The surface this nanobody covers on adenosylcobinamide kinase, from Actinomycetes, is built from helices and loops and mixes acidic side chains with hydrophobic ones. Every structure and every effect on binding described here is a computer prediction, not a measurement.

Target: MSIYFVAGGARSGKSRKGEELALTLSGASKPIFIATAEAVDDEMTKRIQKHQNDRGDAFSLVEEPKNLSKALKEIDTHATVLVDCLTLWLSNNMMGEGSDSNESVIAAARARKGATIFISNEVGEGIVPMHPVSREFRDLSGIMNQQFAQAAEKVYFMKFGIAQELK

Starting binder: QVQLQESGGGLVQPGGSLRLSCAASGRTISTYYASWFRQAPGKEREFVATASKSGGSTFYADSVQGRFTVSRDNAKNTVYLQMNSLKPEDTAVYYCAISRLPVITDEDSYWGQGTQVTVSS

Structure prediction before any mutation:
């Protein structure tokens, strides 16, 4: 009911669109930004901090690379939440590295009263897989995008910074 | 800031063994997929092996399955390729690569400079 899905390629404007939606849907309340990038050293920590600083005080930051379903259950059920991004979350959970699932994340989002906005990268059909794991990731990413788009009340596809509503 | 340095290449006779190492600096690699690729003269760079972020899962090209073993020691920030039963067809420059995604992309992947492996009589 309250799920939004924003997809697109690199530099498509999907993160900006997700932030705009979150701010609009949250109104006067402060939305929550869930970052799925894993911090690995001082450089990645600085990039996460810079992104947070560029957002100013507009968002509250939650860092959760793997357990999105748990994070969504623990966040104020009425808060607007922006998840950036499902693509990294999938990578963080693949190959036995984690145990979260598309179904549990969607169920957690559906149980919330506030809006949940998911950002995902489109992994194009024209990318030639370099090895079996790359093919599996492409297939899993495609299934993930279908499941979240089907669960969403609104779906945006970003191209050249322009949003196309698919649903 | 990320630097990957391969070592352990060299000249070896058919049937011999080599162990390649890839030492990473400037970045902890425990949250990256780690891969080996190779490029023979006049050919495109081809996949050899990948280890998952923890090293618990490994994948190999058909041409090296059963002869090569990829491994990693995240505490030492290092990736390895054990190459056994080497053939002249294995002659190539071997490259280490890391990526946050299990695909190699321009934005989330890093490459080493390569080490030469030559298998000849």
């Amino acid at each position: 009911m309250s799920i939004y899905f924003v997809a697109g390629g690199a530099r498509s404007g999907k993160s900006r669109k997700g932030e705009e939606l979150a701010l609009t849907l949250s109104g006067a309340s402060k939305p929550i930004f869930i970052a799925t990038a894993e911090a690995v050293d001082d450089e990645m920590t600085k990039r996460i901090q810079k992104h947070q600083n560029d957002r100013g005080d507009a968002f509250s930051l939650v860092e959760e690379p793997k357990n999105l379903s748990k994070a969504l259950k623990e966040i104020d059920t009425h808060a607007t939440v922006l998840v950036d991004c499902l693509t990294l979350w999938l990578s963080n959970n693949m190959m036995g590295e984690g145990s979260d699932s598309n179904e549990s994340v969607i169920a957690a989002a559906r149980a919330r009263k506030g809006a949940t906005i998911f950002i995902s990268n489109e992994v194009g059909e024209g990318i030639v897989p370099m090895h079996p794991v790359s093919r599996e990731f492409r297939d899993l990413s495609g299934i993930m995008n279908q499941q979240f788009a089907q669960a969403a009340e609104k779906v945006y596809f970003m191209k050249f910074g322009i949003a196309q509503e698919l649903k | 800031q990320v630097q990957l340095q391969e070592s352990g290449g060299g000249l070896v006779q058919p049937g011999g063994s080599l162990r390649l190492s890839c030492a990473a600096s400037g970045r902890t690699i425990s949250t990256y997929y780690a891969s080996w690729f190779r490029q023979a003269p006049g050919k495109e760079r081809e996949f050899v092996a990948t280890a998952s972020k923890s090293g618990g899962s490994t994948f190999y090209a058909d041409s090296v399955q059963g002869r090569f073993t990829v491994s990693r020691d995240n505490a030492k920030n290092t990736v390895y390729l054990q190459m056994n039963s080497l053939k002249p067809e294995d002659t190539a420059v071997y490259y280490c690569a890391i990526s946050r995604l299990p695909v190699i992309t321009d934005e989330d992947s890093y490459w080493g400079q390569g080490t030469q492996v030559t298998v000849s009589s």

Residues are numbered sequentially along each chain, not by an antibody scheme. Each mutant is built on, and compared with, the parent sequence, meaning the best design so far.

Does a mutant with K53Y and R100N bind better or worse than the parent sequence? Worse, by prediction. In the parent, the binder's Lys53 in CDR2 forms a salt bridge with the target's Glu38 and a hydrogen bond to Asn92. Arg100 in CDR3 rests on the target's Met44, and its backbone hydrogen-bonds to Ser91. Both swaps remove positive charge near an acidic surface, which may matter, but the mutant cannot be placed reliably, so its contacts are unknown.

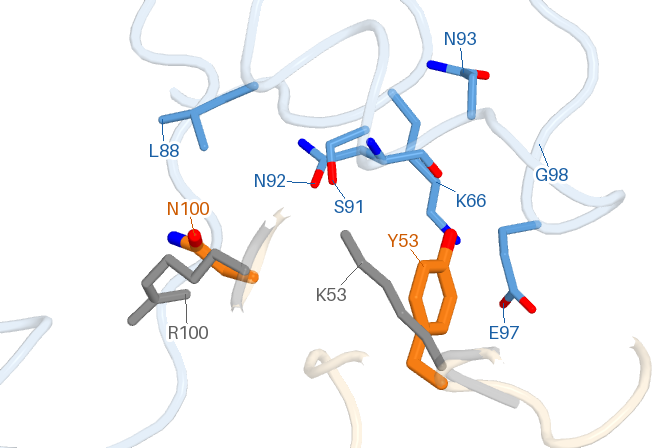
K53Y and R100N laid onto the parent's pose, with old side chains in gray, new ones in orange and target residues, including Ser91, Asn92 and Glu97, in blue. In every panel, a dashed line is a polar contact in that particular model; the text counts only contacts that most of the models share.

What do S54W, F59Y and R100Y do to the interaction? They are predicted to loosen it. In CDR2, the binder's Ser54 starts with a hydrogen bond to the target's Glu97, while Phe59 lies against Met95 and Val133. Tryptophan may be too bulky to replace serine, but with Arg100 also changed and no trustworthy pose, the cause stays open.

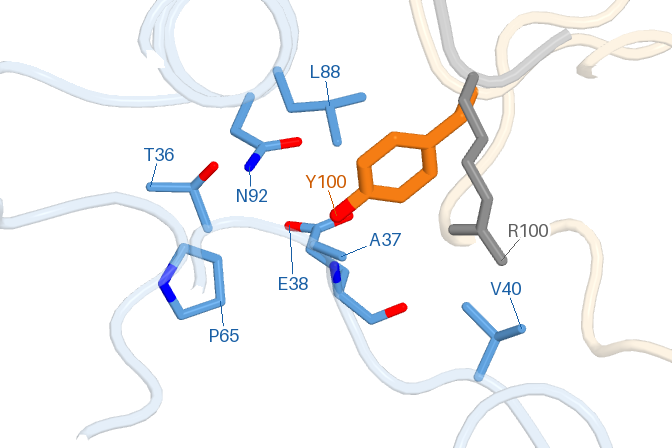
R100Y laid onto the parent's pose, near the target's Glu38, Val40 and Leu88.

Do L101F and P102T strengthen, weaken or preserve binding? They weaken it, by this estimate. In the parent's CDR3, Leu101 touches the target's Thr87 and Phe137, while Pro102 nestles against Met94, Val133 and Phe137 and hydrogen-bonds through its backbone to Ser134. No dependable pose emerges for the mutant. Losing proline's rigid ring could unsettle the loop, though either swap might be responsible.

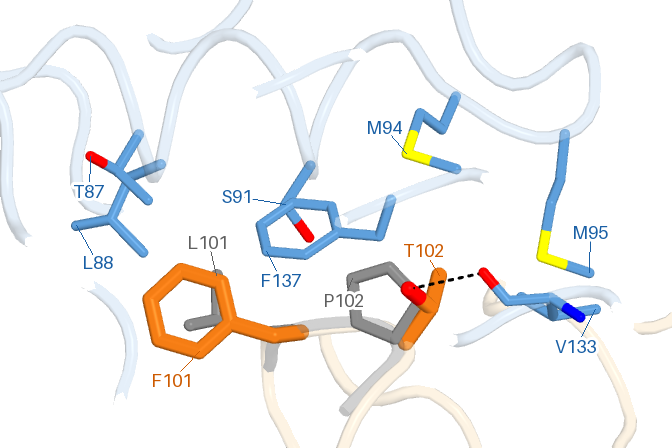
L101F and P102T beside the target's Thr87, Met94, Val133 and Phe137.

Stronger or weaker: which word fits T31W with S52L and R100W? Weaker, as modelled. The binder's Thr31 in CDR1 normally sits against the target's Glu38 and Val40, and Ser52 in CDR2 hydrogen-bonds to Glu97. The swaps remove both hydroxyls and put a broad ring at position 100. Crowding is plausible, but the mutant's placement is too uncertain to show it.

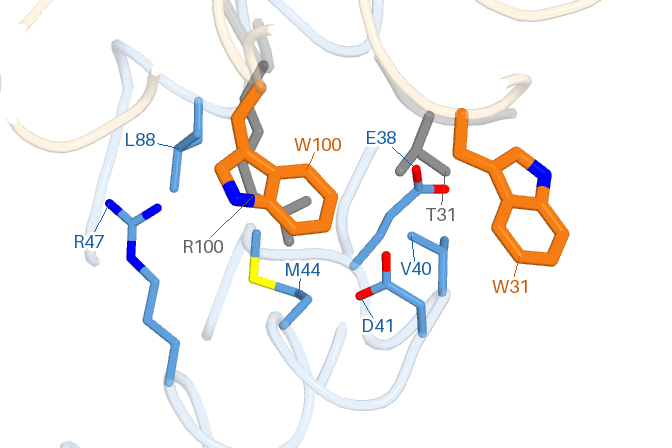
T31W and R100W near the target's Glu38, Val40, Met44 and Arg47.

Is the binder improved by R27Y and L101F? It appears not; predicted binding is about the same. The binder's Arg27 in CDR1 has a salt bridge to the target's Glu43, whereas Tyr27 only grazes Asp41. Phe101 keeps leucine's contacts with Thr87 and Phe137 and also reaches Leu88 and Ser91. A loss and a gain may cancel, or both may be minor. Since phenylalanine fits here, P102T becomes the likelier cause of the earlier drop.

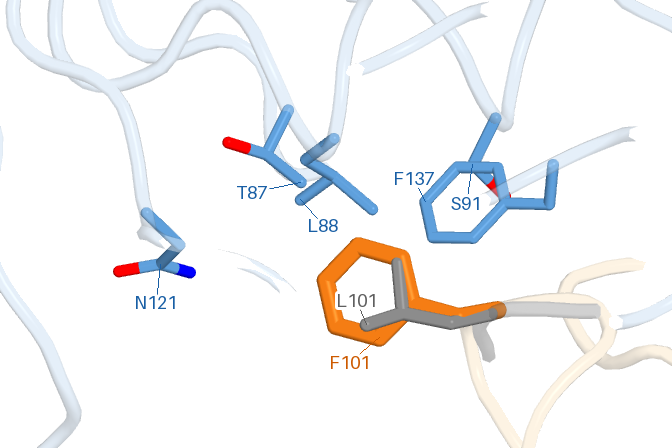
L101F among the target's Thr87, Leu88, Ser91 and Phe137.

Does T28S bind better or worse than the parent sequence? Neither; the prediction is about level. Threonine and serine at this CDR1 position both merely brush the target's Val40 and Asp41, so the missing methyl group probably contributes little.

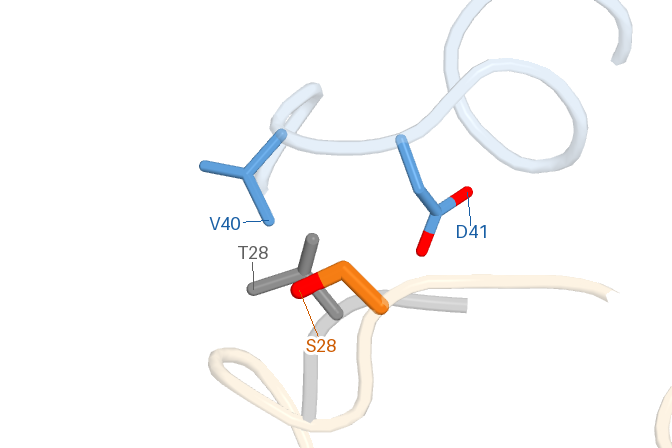
T28S next to the target's Val40 and Asp41.

How do S57R and F59W affect the interaction? They are predicted to tighten it, and this mutant becomes the parent sequence. The binder's Ser57 in CDR2 hardly reaches the target's Met95, but Arg57 forms a salt bridge with Glu136. Trp59 keeps phenylalanine's contacts with Met95 and Val133, spreads onto Pro132 and Glu136, and hydrogen-bonds to that glutamate. Tryptophan, a broad ring with a hydrogen-bond donor, seems well suited to a hydrophobic patch bordered by an acid, though the two swaps share the credit.

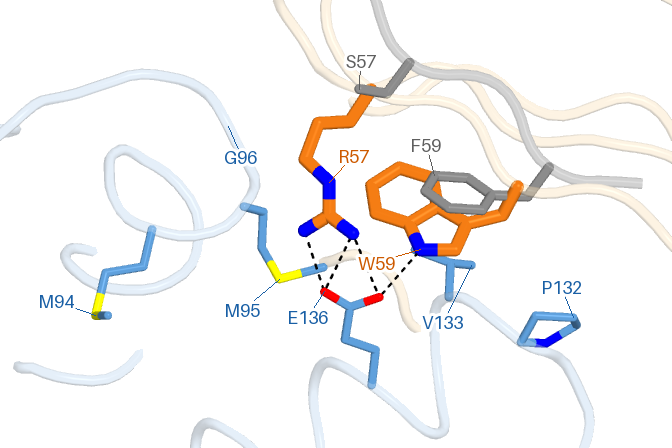
S57R and F59W with the target's Met95, Pro132, Val133 and Glu136.

Does R57T strengthen, weaken or preserve binding? It weakens it, according to the calculation. The binder's Thr57 touches the target's Met95 and hydrogen-bonds to its backbone, but the salt bridge to Glu136 is gone, and Trp59 no longer leans on that residue. This lone swap suggests that arginine makes its own contribution.

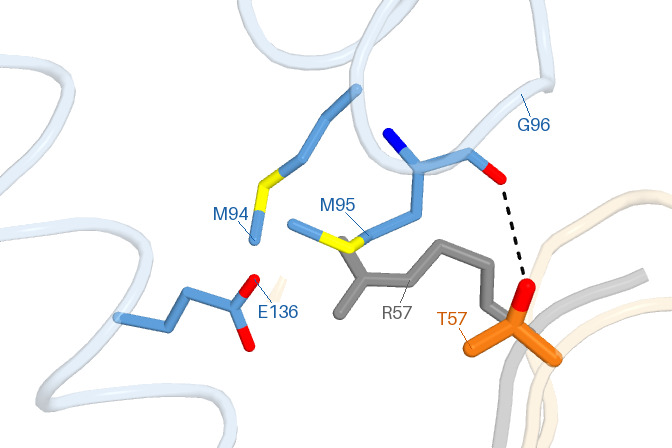
R57T near the target's Met95 and Glu136.

Is binding stronger or weaker with R27S and R57K? Weaker, in the prediction. The binder's Ser27 still touches the target's Asp41 but gives up the salt bridge to Glu43. Lys57 keeps the bridge to Glu136 and touches Met95, while Lys53 loses its bridge to Glu38. Keeping a positive charge at 57 is thus not enough to protect this mutant, although either swap could cause the decline.

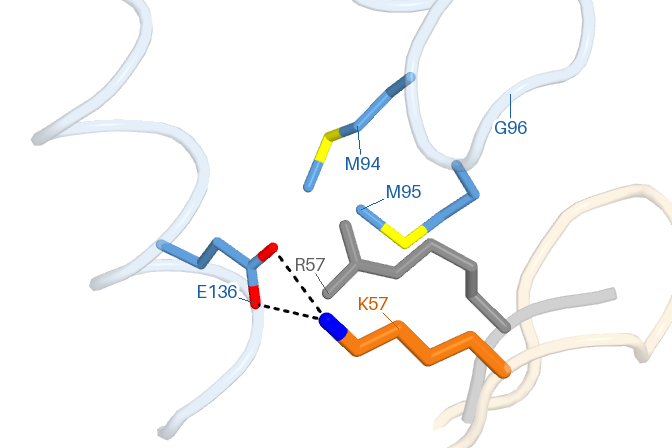
R57K near the target's Met95 and Glu136.

Do R100I, V103I and I104F, all in CDR3, improve the binder? They appear to; predicted binding rises, and all three pass into the parent sequence. The binder's Arg100 lies on the target's Met44, but also close to the like-charged Arg47. Ile100 leaves both behind and keeps the backbone hydrogen bond to Ser91. Ile103 packs against Phe137 where valine touched Ser134, and Phe104 skims His131 where isoleucine had no lasting contact. Less repulsion and better hydrophobic packing may explain the gain, which comes despite Arg27 losing its bridge to Glu43.

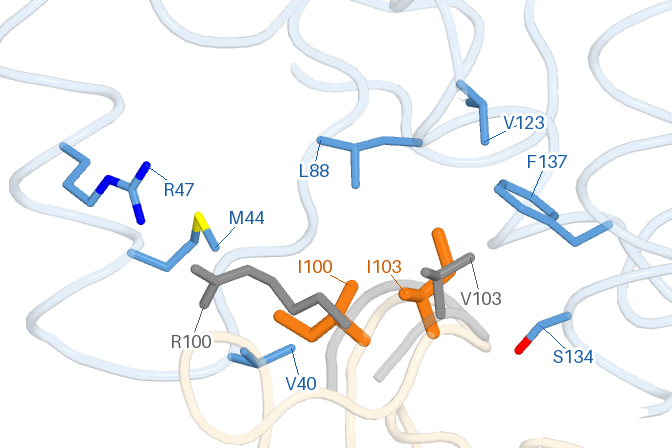
R100I and V103I with the target's Met44, Arg47, Ser134 and Phe137.

Does a mutant with K53F, F104L and T105V bind better or worse? Worse; computed binding drops. The binder's Phe53 trades lysine's salt bridge to the target's Glu38 and hydrogen bond to Asn92 for contact with Met95. Position 104 still only skims His131, and 105 makes no steady contact either way. The lost polar contacts are the likeliest explanation.

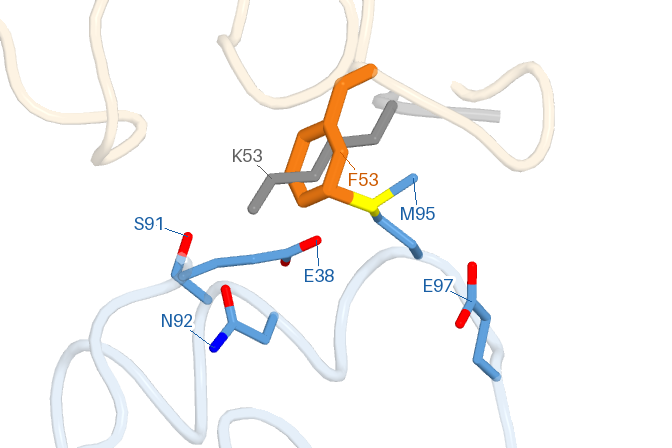
K53F with the target's Glu38, Asn92 and Met95.

What happens to the interaction with Y33F, K53W and P102I? It is predicted to loosen greatly. In the binder's CDR1, Phe33 touches the target's Met95 but lacks the hydroxyl that hydrogen-bonded to the Ser91 backbone. Trp53 lies along Asn92, Met95 and Gly96 and gains a backbone hydrogen bond to Met95, but forfeits the Glu38 salt bridge. Ile102 touches more of the target than proline, yet loses the hydrogen bond to Ser134, and Ile100 loses its own to Ser91. Added packing apparently cannot replace these polar links.

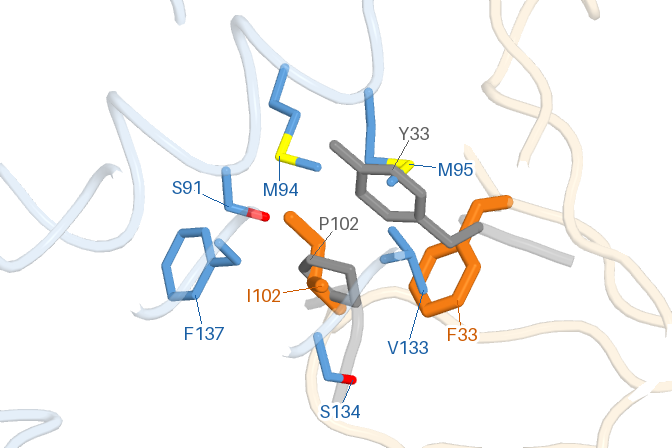
Y33F and P102I with the target's Ser91, Met95, Ser134 and Phe137.

Does Y32F strengthen, weaken or preserve binding? It strengthens it, by this estimate, and joins the parent sequence. The binder's Tyr32 in CDR1 rests on the target's Val40, whereas Phe32 has no steady contact with the target. The contacts do not explain this gain.

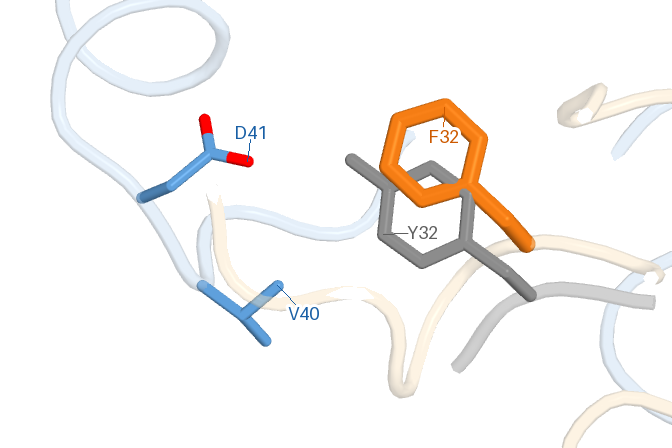
Y32F near the target's Val40 and Asp41.

Stronger or weaker with R27K? Neither; predicted binding is about equal. In this parent, the binder's Arg27 forms salt bridges with the target's Asp41 and Glu43. Lysine keeps both, so the two side chains look interchangeable here, and arginine stays.

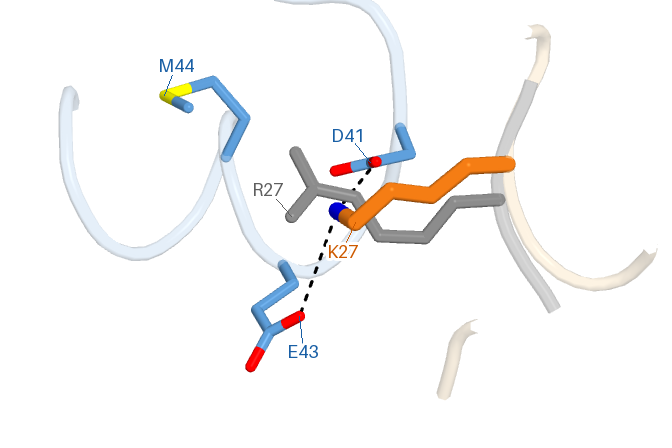
R27K beside the target's Asp41 and Glu43.

Is the binder improved by P102N and I103F? It appears not; modelled binding worsens sharply. The binder's Asn102 retains proline's contacts with the target's Val133, Phe137 and Ser134. Phe103, however, loses isoleucine's packing on Phe137 and its backbone hydrogen bond to Ser134, and Lys53 parts from Glu38. A more flexible loop carrying a bulkier side chain may sit differently, but the two effects cannot be separated.

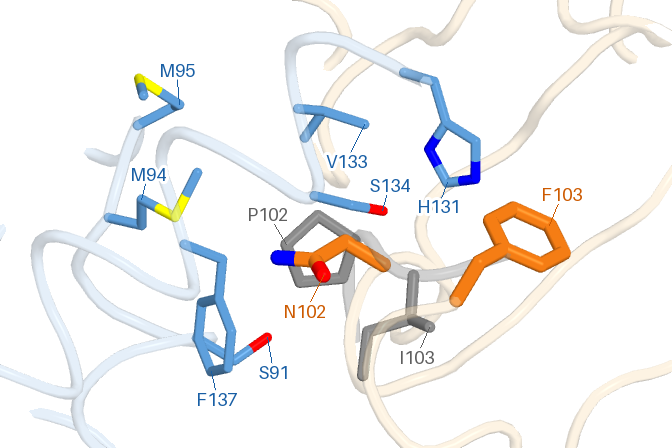
P102N and I103F with the target's Val133, Ser134 and Phe137.

The best design overall carries Y32F, S57R, F59W, R100I, V103I and I104F. It is predicted to bind far better than the starting nanobody, with moderate confidence in the modelled interface.

Final binder: QVQLQESGGGLVQPGGSLRLSCAASGRTISTFYASWFRQAPGKEREFVATASKSGGRTWYADSVQGRFTVSRDNAKNTVYLQMNSLKPEDTAVYYCAISILPIFTDEDSYWGQGTQVTVSS

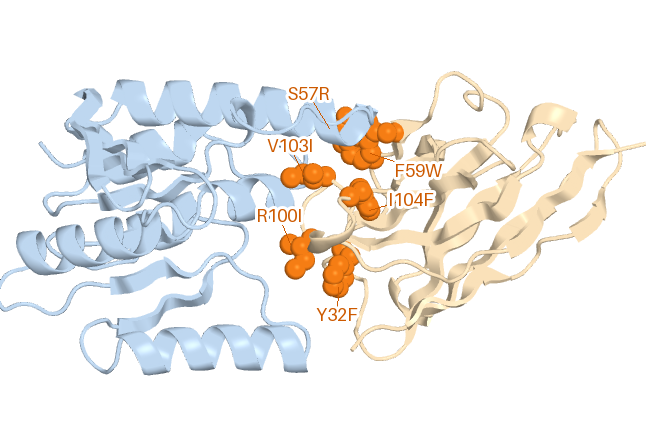
The final complex, with the target in pale blue, the binder in pale orange and side chains that differ from the start as orange spheres.

For this target, the predictions favor hydrophobic packing bordered by well-placed positive charges. In the binder's CDR3, that means leucine at 101 (phenylalanine seems tolerated), proline at 102 and isoleucine at 103 against the target's Phe137, with backbone hydrogen bonds to Ser134. Isoleucine at 100 avoids repulsion from the target's Arg47 while its backbone holds Ser91. In CDR2, the favored residues are Trp59 over the target's Met95, Pro132 and Val133, Arg57 paired with Glu136, and Lys53 paired with Glu38. In CDR1, they are phenylalanine at 32, for unclear reasons, and Tyr33 bonded to the target's Ser91, while positions 27 and 28 allow some latitude.

The predictions discourage threonine at 57. They also count against aromatic residues at 53, asparagine, tyrosine or tryptophan at 100, phenylalanine at 103 and replacing Pro102, though each of those appears only alongside other swaps.